Client: Here is my target, a biotin/lipoyl-containing protein from Bacillota: MRKFNINVNGTMYEVDVEEVGGDAPVRPSVQAAKPAPKAATPKKQTPKAAVVEGQVDIKSPMPGSIFKINVSENETVEAGQVLLILEAMKMENEIVAPQAGTVSKIMVNEGVSVNTGDQLVIIE

And here is the starting nanobody: QVQLQESGGGLVQAGGSLRLSCAASGRADSLKIMGWFRQAPGKEREFVAAVMVDYPVTYYADSVKGRFTISRDNAKNTVFLQMNSLKPEDTAVYYCAGNNYYVILRNESAVDYWGKGTQVTVSS

Predicted starting complex, target first:
């Protein structure tokens, strides 16, 4: 058993590697049919964010998938500005900011599925 | 429950003007965006204009931009559509629409409440 220090996105990990050869997935393209790992993006695996005083929580109005995210974290937005596009029933639905503010957190990634009430964006 | 009631439709000559009104009643304080769609004979219902209830942010279809102006009177939960330079192709039933979410009323999937419609006929 070997110990490795691996740097992943600026984070150091100490891992134990067991070189048995048989249990590794033979398909490194793993889960191409299941986008859940992309929904849990390596960047943000946080629980549902609590909304603190002064923040506005933008939630999905309907079930669908995230077609495009038009803003970045720390970007300043104005009321009525399109934050992202939600595809529902083969239609593109433009989700807009309810007020001016700064994008504090983006809770979703392009391609993920969402349900009514899921957090999408937090503005402060 | 929100009820939307249109008024102001009628017959007008090409080049003329009309002003449509839509009064919201019931739980009208829950509305976030209000707007107008129209349906010409034999065609799909299409977006015309929308306005945020709490901010002076407006959206227009390209076909009406510069000719139509949407406005609101939030004290009365009423929106108006001023239609100038009317053309025969503007002939349609005009529907008031509203929703409870900050999603632009550009597609029918974004609409939570419909009015009964008012006929606008533009004669050549």
């Amino acid at each position: 058993m070997r110990k490795f220090n691996i740097n992943v996105n600026g984070t150091m990990y100490e891992v134990d590697v067991e070189e048995v050869g048989g249990d590794a997935p033979v398909r490194p393209s793993v889960q191409a049919a299941k986008p859940a790992p992309k929904a849990a993006t390596p960047k943000k695996q946080t629980p549902k964010a609590a909304v603190v005083e002064g923040q506005v929580d933008i939630k999905s109005p309907m079930p669908g998938s995230i077609f495009k995210i038009n803003v970045s974290e720390n970007e300043t937005v104005e009321a009525g500005q399109v934050l992202l596009i939600l595809e529902a029933m083969k239609m593109e639905n433009e989700i807009v900011a309810p007020q001016a503010g700064t994008v504090s957190k983006i809770m979703v990634n392009e391609g993920v599925s969402v349900n009514t009430g899921d957090q999408l964006v937090i503005i402060e | 429950q929100v009820q939307l009631q249109e008024s102001g439709g009628g017959l007008v000559q090409a080049g003329g003007s009309l002003r449509l009104s839509c009064a919201a009643s019931g739980r009208a304080d829950s509305l976030k965006i209000m707007g107008w769609f129209r349906q010409a004979p034999g065609k799909e219902r299409e977006f015309v204009a929308a306005v945020m209830v709490d901010y002076p942010v407006t959206y227009y279809a390209d076909s009406v931009k510069g000719r139509f102006t949407i406005s609101r009177d939030n004290a009365k939960n009423t929106v108006f559509l001023q239609m100038n330079s009317l053309k025969p192709e503007d002939t349609a039933v005009y529907y008031c629409a509203g929703n409870n979410y900050y999603v632009i009323l550009r597609n029918e999937s974004a609409v939570d409440y419909w009015g009964k419609g008012t006929q606008v006929t533009v004669s050549s």

How does it sit?

Consultant: Every structure and outcome here is computed, with nothing measured. Numbering runs sequentially along each chain.

The binder's CDR3 lies along a target strand, with Tyr102 and Ile104 making backbone hydrogen bonds to target Val96 and Glu94. Binder Tyr101 and Val103 rest against target Pro61, Arg106 forms a salt bridge with target Glu94, and Asn107 and Ser109 meet target Met91. CDR2 sits by target Ala79 and Gly80.

Client: Does Y59I/Y101M raise, lower or preserve predicted binding?

Consultant: It lowers it sharply. In the parent, our best design so far, Tyr59 hydrogen-bonds to the backbone of target Gly80 and Tyr101 covers target Pro61. Isoleucine's side chain cannot make that bond, but the variant has no reliable pose to show what matters.

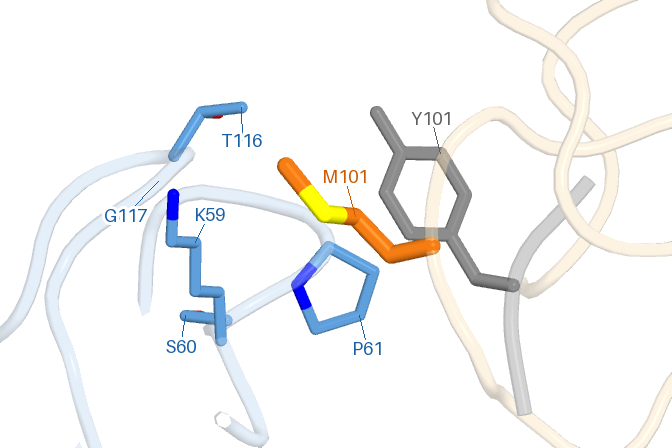
Y101M near target Lys59, Ser60 and Pro61, with the old side chain gray, the new one orange and the target blue. In every panel, a dashed line is a polar contact in that particular model; some don't hold up in repeat predictions, and the text doesn't count them.

Client: Gain, loss or no change from V57S/Y101G/V103I?

Consultant: A predicted loss. Binder Ser57 trades packing on target Gly80 for a hydrogen bond to the Ala79 backbone, and Ile103 additionally reaches target Met62. Gly101, however, only grazes target Pro61, so losing the ring may outweigh those additions.

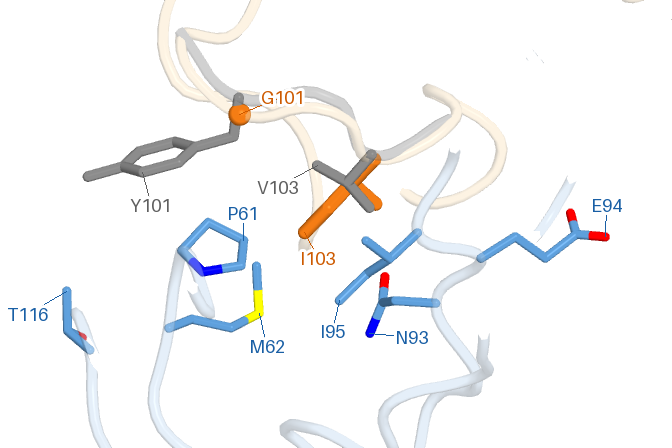
V103I and Y101G beside target Pro61, Met62, Asn93 and Ile95.

Client: Is binding gained or reduced with Y101L/Y102F?

Consultant: Neither; it is predicted to be about the same, and the parent stays. Binder Leu101 still meets target Pro61, and Phe102 keeps tyrosine's contacts, though Val103 loses target Ile95. Neither tyrosine hydroxyl seems essential.

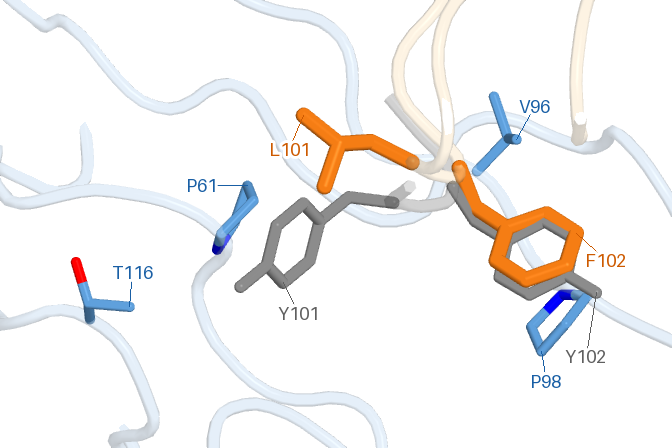
Y102F and Y101L with target Pro61, Val96 and Pro98.

Client: Is I33V/S109D likely to hurt the interaction?

Consultant: Yes, it is expected to. Binder residue 33 loses its faint touch on target Val96. Asp109 meets target Met89, giving up serine's packing on Met91 and hydrogen bond to Asn93. A charge may sit poorly among methionines, though CDR2 contacts shift too.

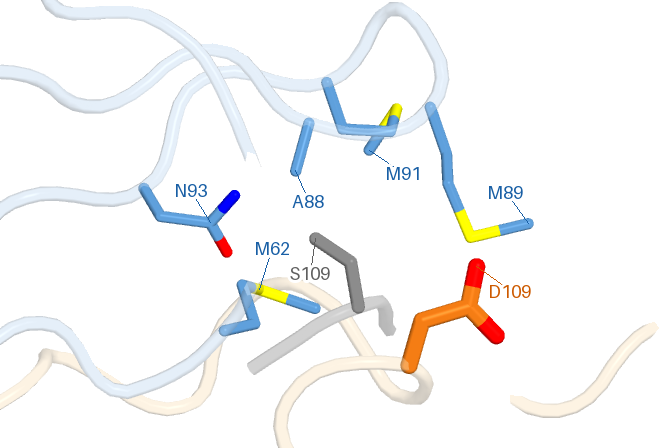
S109D among target Met62, Met89, Met91 and Asn93.

Client: Is the effect of V103I/R106K/N107K on affinity positive, negative or null?

Consultant: Strongly negative, as modelled. The parent's Arg106 pairs with target Glu94, and its Asn107 hydrogen-bonds to the backbone of target Glu92. Lysines may not reproduce that geometry, but no dependable structure emerges to check.

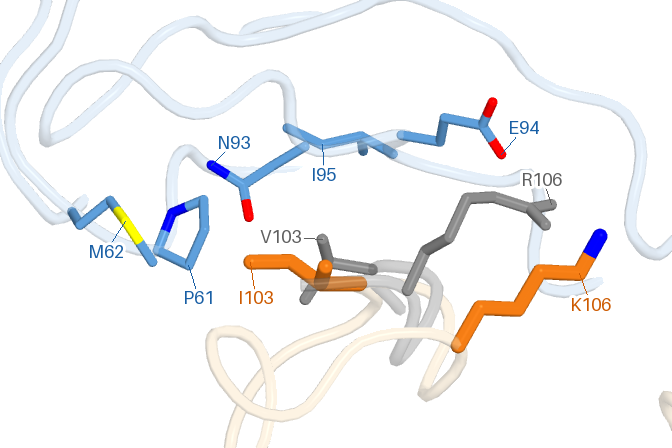
V103I and R106K near target Pro61, Asn93 and Glu94.

Client: What does Y59N/Y101F do to binding?

Consultant: It lowers predicted binding greatly. Binder Phe101 keeps target Pro61 and adds Ser60 and Thr116, while Asn59 loses the bond to target Gly80. Asparagine is probably too short to bridge that gap.

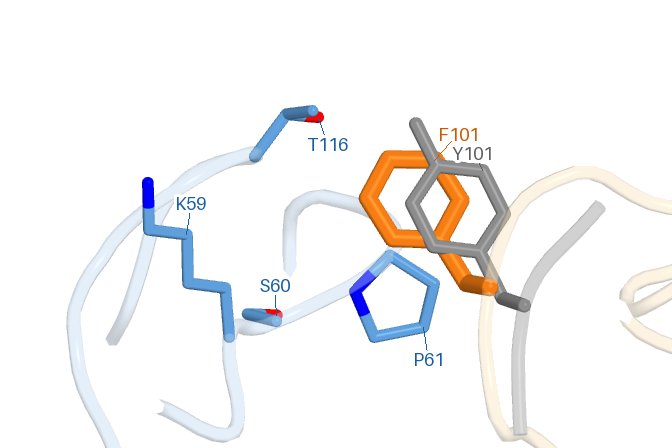
Y101F beside target Ser60, Pro61 and Thr116.

Client: Gain, loss or no change from Y102G/R106Y/N107H?

Consultant: A large predicted loss. The variant cannot be placed with confidence. It removes both the ring lying on target Val96 and Pro98 and the charge facing target Glu94, and either could matter.

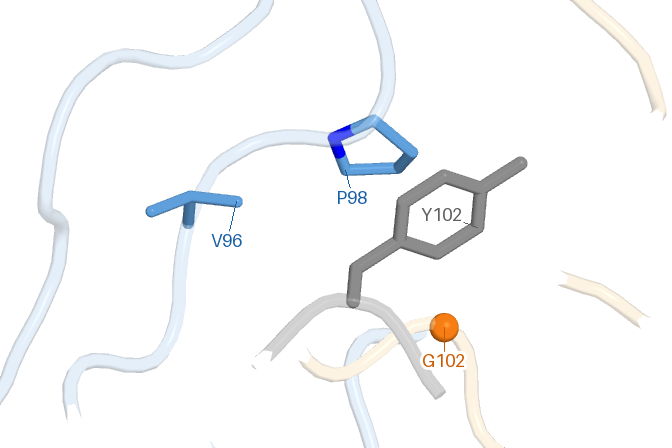
Y102G with target Val96 and Pro98.

Client: Is binding gained or reduced with I104V/N107H?

Consultant: Much reduced, by prediction. Binder Val104 keeps its backbone bond but, one carbon smaller, misses target Val96. His107 stays on target Met91 without bonding to Glu92, and Ser109 loses its bond to target Asn93. The hold along the strand seems to loosen in several places.

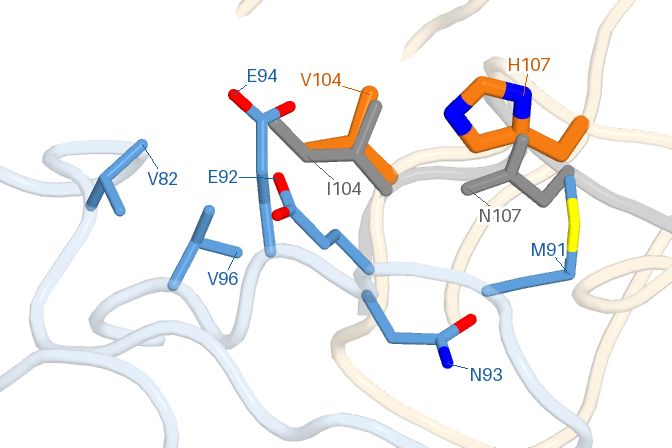
I104V and N107H along target Met91, Glu92, Glu94 and Val96.

Client: Would Y59K/Y102D hurt the interaction?

Consultant: Yes, the prediction is much worse. No trustworthy pose results. Aspartate would put a charge against nonpolar target Val96 and Pro98, and the tyrosine that bonds to target Gly80 is gone too.

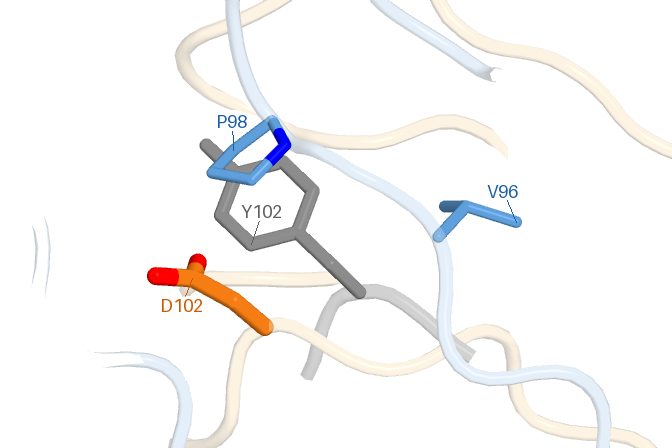
Y102D beside target Val96 and Pro98.

Client: Is the effect of Y59F/Y102H positive, negative or null?

Consultant: Strongly negative for computed affinity. Binder Phe59 lacks the hydroxyl and loses the bond to target Gly80. His102 keeps the backbone bond to target Val96 and contact with Pro98, but stops packing against Val96. Simply keeping rings appears insufficient.

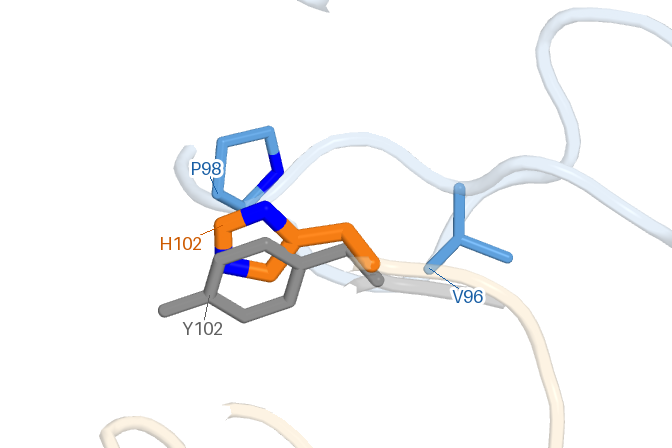
Y102H near target Val96 and Pro98.

Client: Does Y59S/Y101F/N107L raise, lower or preserve binding?

Consultant: It lowers predicted binding severely. The parent's hydrogen bonds to the backbones of target Gly80 and Glu92 are plausible casualties, although the pose is too uncertain to tell.

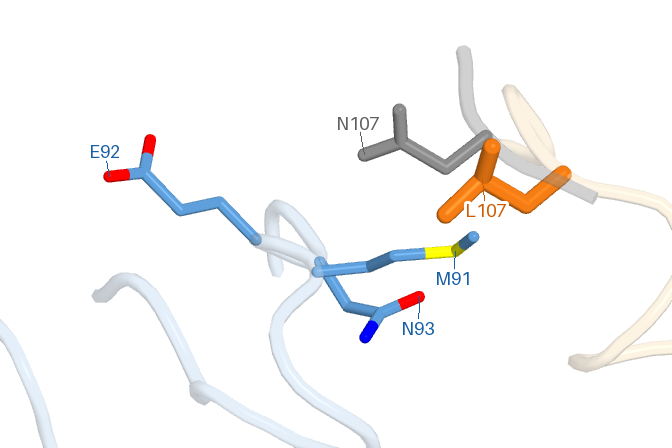
N107L with target Met91, Glu92 and Asn93.

Client: Gain, loss or no change from M52L/D54S?

Consultant: A predicted gain, and this becomes the parent. Binder Leu52 lies against target Pro98, where methionine met Gly80. Ser54 hydrogen-bonds to that proline's backbone, whereas aspartate had no stable contact. A hydroxyl can donate to a carbonyl, which may help, but the substitutions are not separated. Binder Tyr102 also picks up target Ile58, while Ser109 loses its bond to target Asn93.

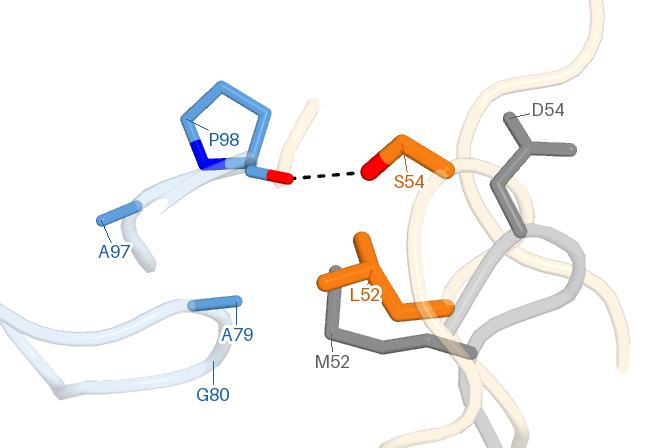
M52L and D54S near target Ala79, Gly80 and Pro98.

Client: Is binding gained or reduced with Y101E/V103Q?

Consultant: Greatly reduced, as modelled. The parent's Tyr101 spans target Lys59, Ser60 and Pro61; glutamate keeps only Pro61. Binder Gln103 retains valine's partners, but Leu52 and Ser54 lose target Pro98. Polar side chains may suit the patch around target Pro61 poorly.

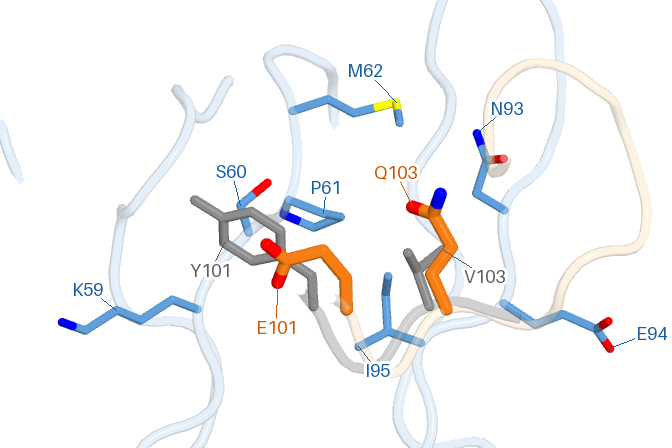
V103Q and Y101E beside target Lys59, Pro61 and Ile95.

Client: Is I33F/S109V likely to hurt?

Consultant: No, it is predicted to help, and both substitutions carry forward. Binder Phe33 rests on target Val96, which isoleucine only brushed. Val109 nestles against target Met62, Met89 and Met91, where the parent's serine made only glancing contacts. Both plausibly improve the nonpolar fit.

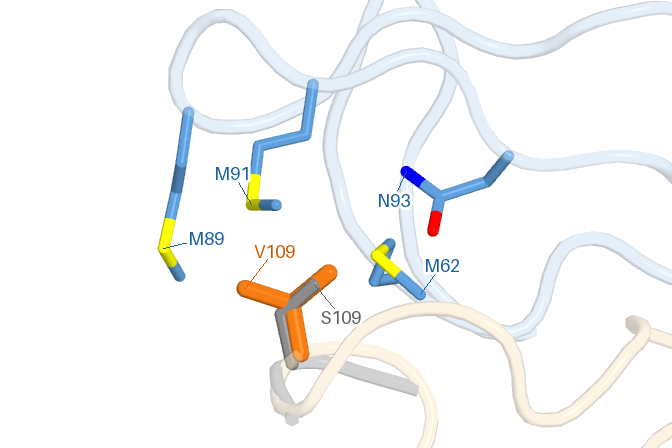
S109V among target Met62, Met89 and Met91.

Client: Is the effect of K32G/N99T/N107H positive, negative or null?

Consultant: Positive for predicted affinity, making this the parent. The contacts don't explain it. Binder positions 32 and 99 have no consistent target contact before or after, and His107, like asparagine, touches target Met91 and bonds to the Glu92 backbone. Histidine lacked that bond in the round with I104V, so context seems to matter.

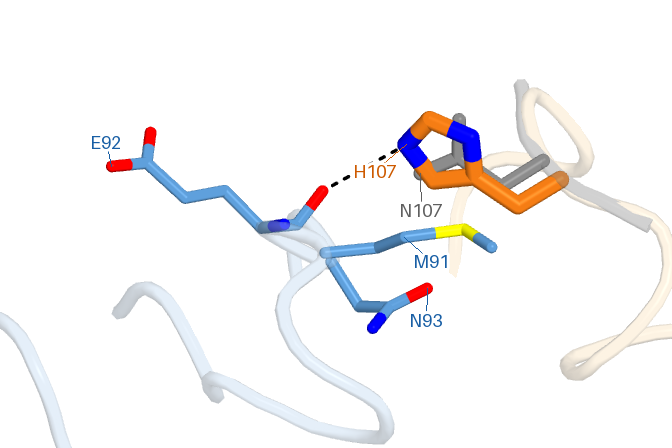
N107H beside target Met91, Glu92 and Asn93.

Client: Does S54I/V103M raise, lower or preserve binding?

Consultant: It lowers modelled binding sharply. Binder Ile54 loses the hydrogen bond to target Pro98. Met103 adds target Met62, while Tyr101 slips off target Lys59. The lost bond or the extra bulk could be responsible.

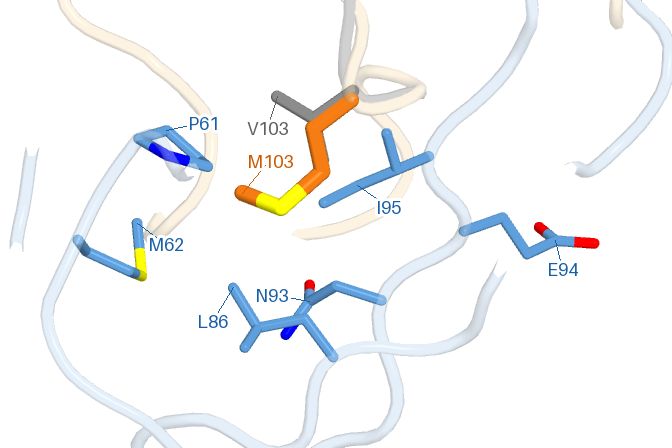
V103M among target Pro61, Met62, Asn93 and Ile95.

Client: Gain, loss or no change from Y102V/R106K?

Consultant: A large computed loss. No convincing pose emerges. Valine probably cannot span target Ile58, Val96 and Pro98 as tyrosine does, and lysine, despite its charge, may pair less well with target Glu94.

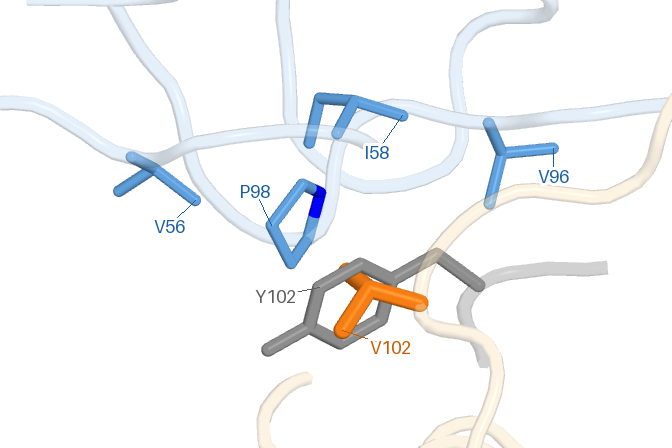
Y102V, laid onto the parent's pose, with target Ile58, Val96 and Pro98.

Client: Is binding gained or reduced with Y101K/V109P?

Consultant: Heavily reduced, in the prediction. Binder Lys101 keeps target Pro61 but loses Ser60 and Lys59, whose like charge may repel it. Pro109 swaps target Met62 for Met91, and Tyr102 stops packing on target Ile58 and Val96, suggesting a wider disturbance of CDR3.

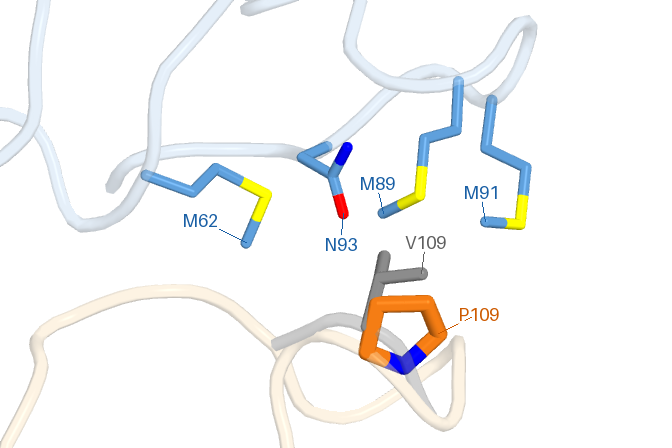
V109P near target Met62, Met89 and Met91.

Client: Which design comes out best overall?

Consultant: The one carrying K32G/I33F/M52L/D54S/N99T/N107H/S109V, predicted to bind far better than the start, with a confidently modelled interface: QVQLQESGGGLVQAGGSLRLSCAASGRADSLGFMGWFRQAPGKEREFVAAVLVSYPVTYYADSVKGRFTISRDNAKNTVFLQMNSLKPEDTAVYYCAGTNYYVILRHEVAVDYWGKGTQVTVSS

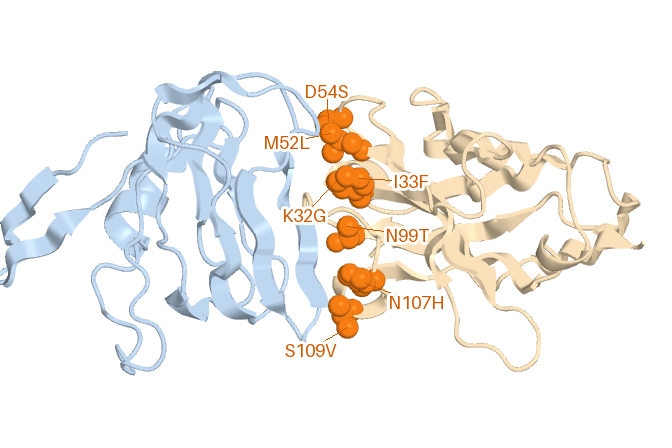
The final complex, with the target pale blue, the binder pale orange and side chains that differ from the start as orange spheres.

Client: What does this target want from a binder?

Consultant: The predictions favor a CDR3 paired with the target's backbone at Glu94 and Val96, with nonpolar packing around it. On the binder, that means an aromatic like tyrosine or phenylalanine at 102, isoleucine at 104, and a sizeable uncharged residue at 101 joining Val103 over target Pro61. Arg106 supplies the salt bridge, and histidine or asparagine at 107 can donate to the backbone of target Glu92.

Around that core, they favor binder hydroxyls at Tyr59 and Ser54 for the target's backbone at Gly80 and Pro98. They also favor hydrophobic Phe33, Leu52 and Val109 against target Val96, Pro98 and the methionine cluster, respectively.

They disfavor replacing binder Tyr59 or Arg106, shrinking 102 or 104, enlarging 103, and placing charge at 101, 102 or 109. Every round combines substitutions, so each single-position preference remains an inference.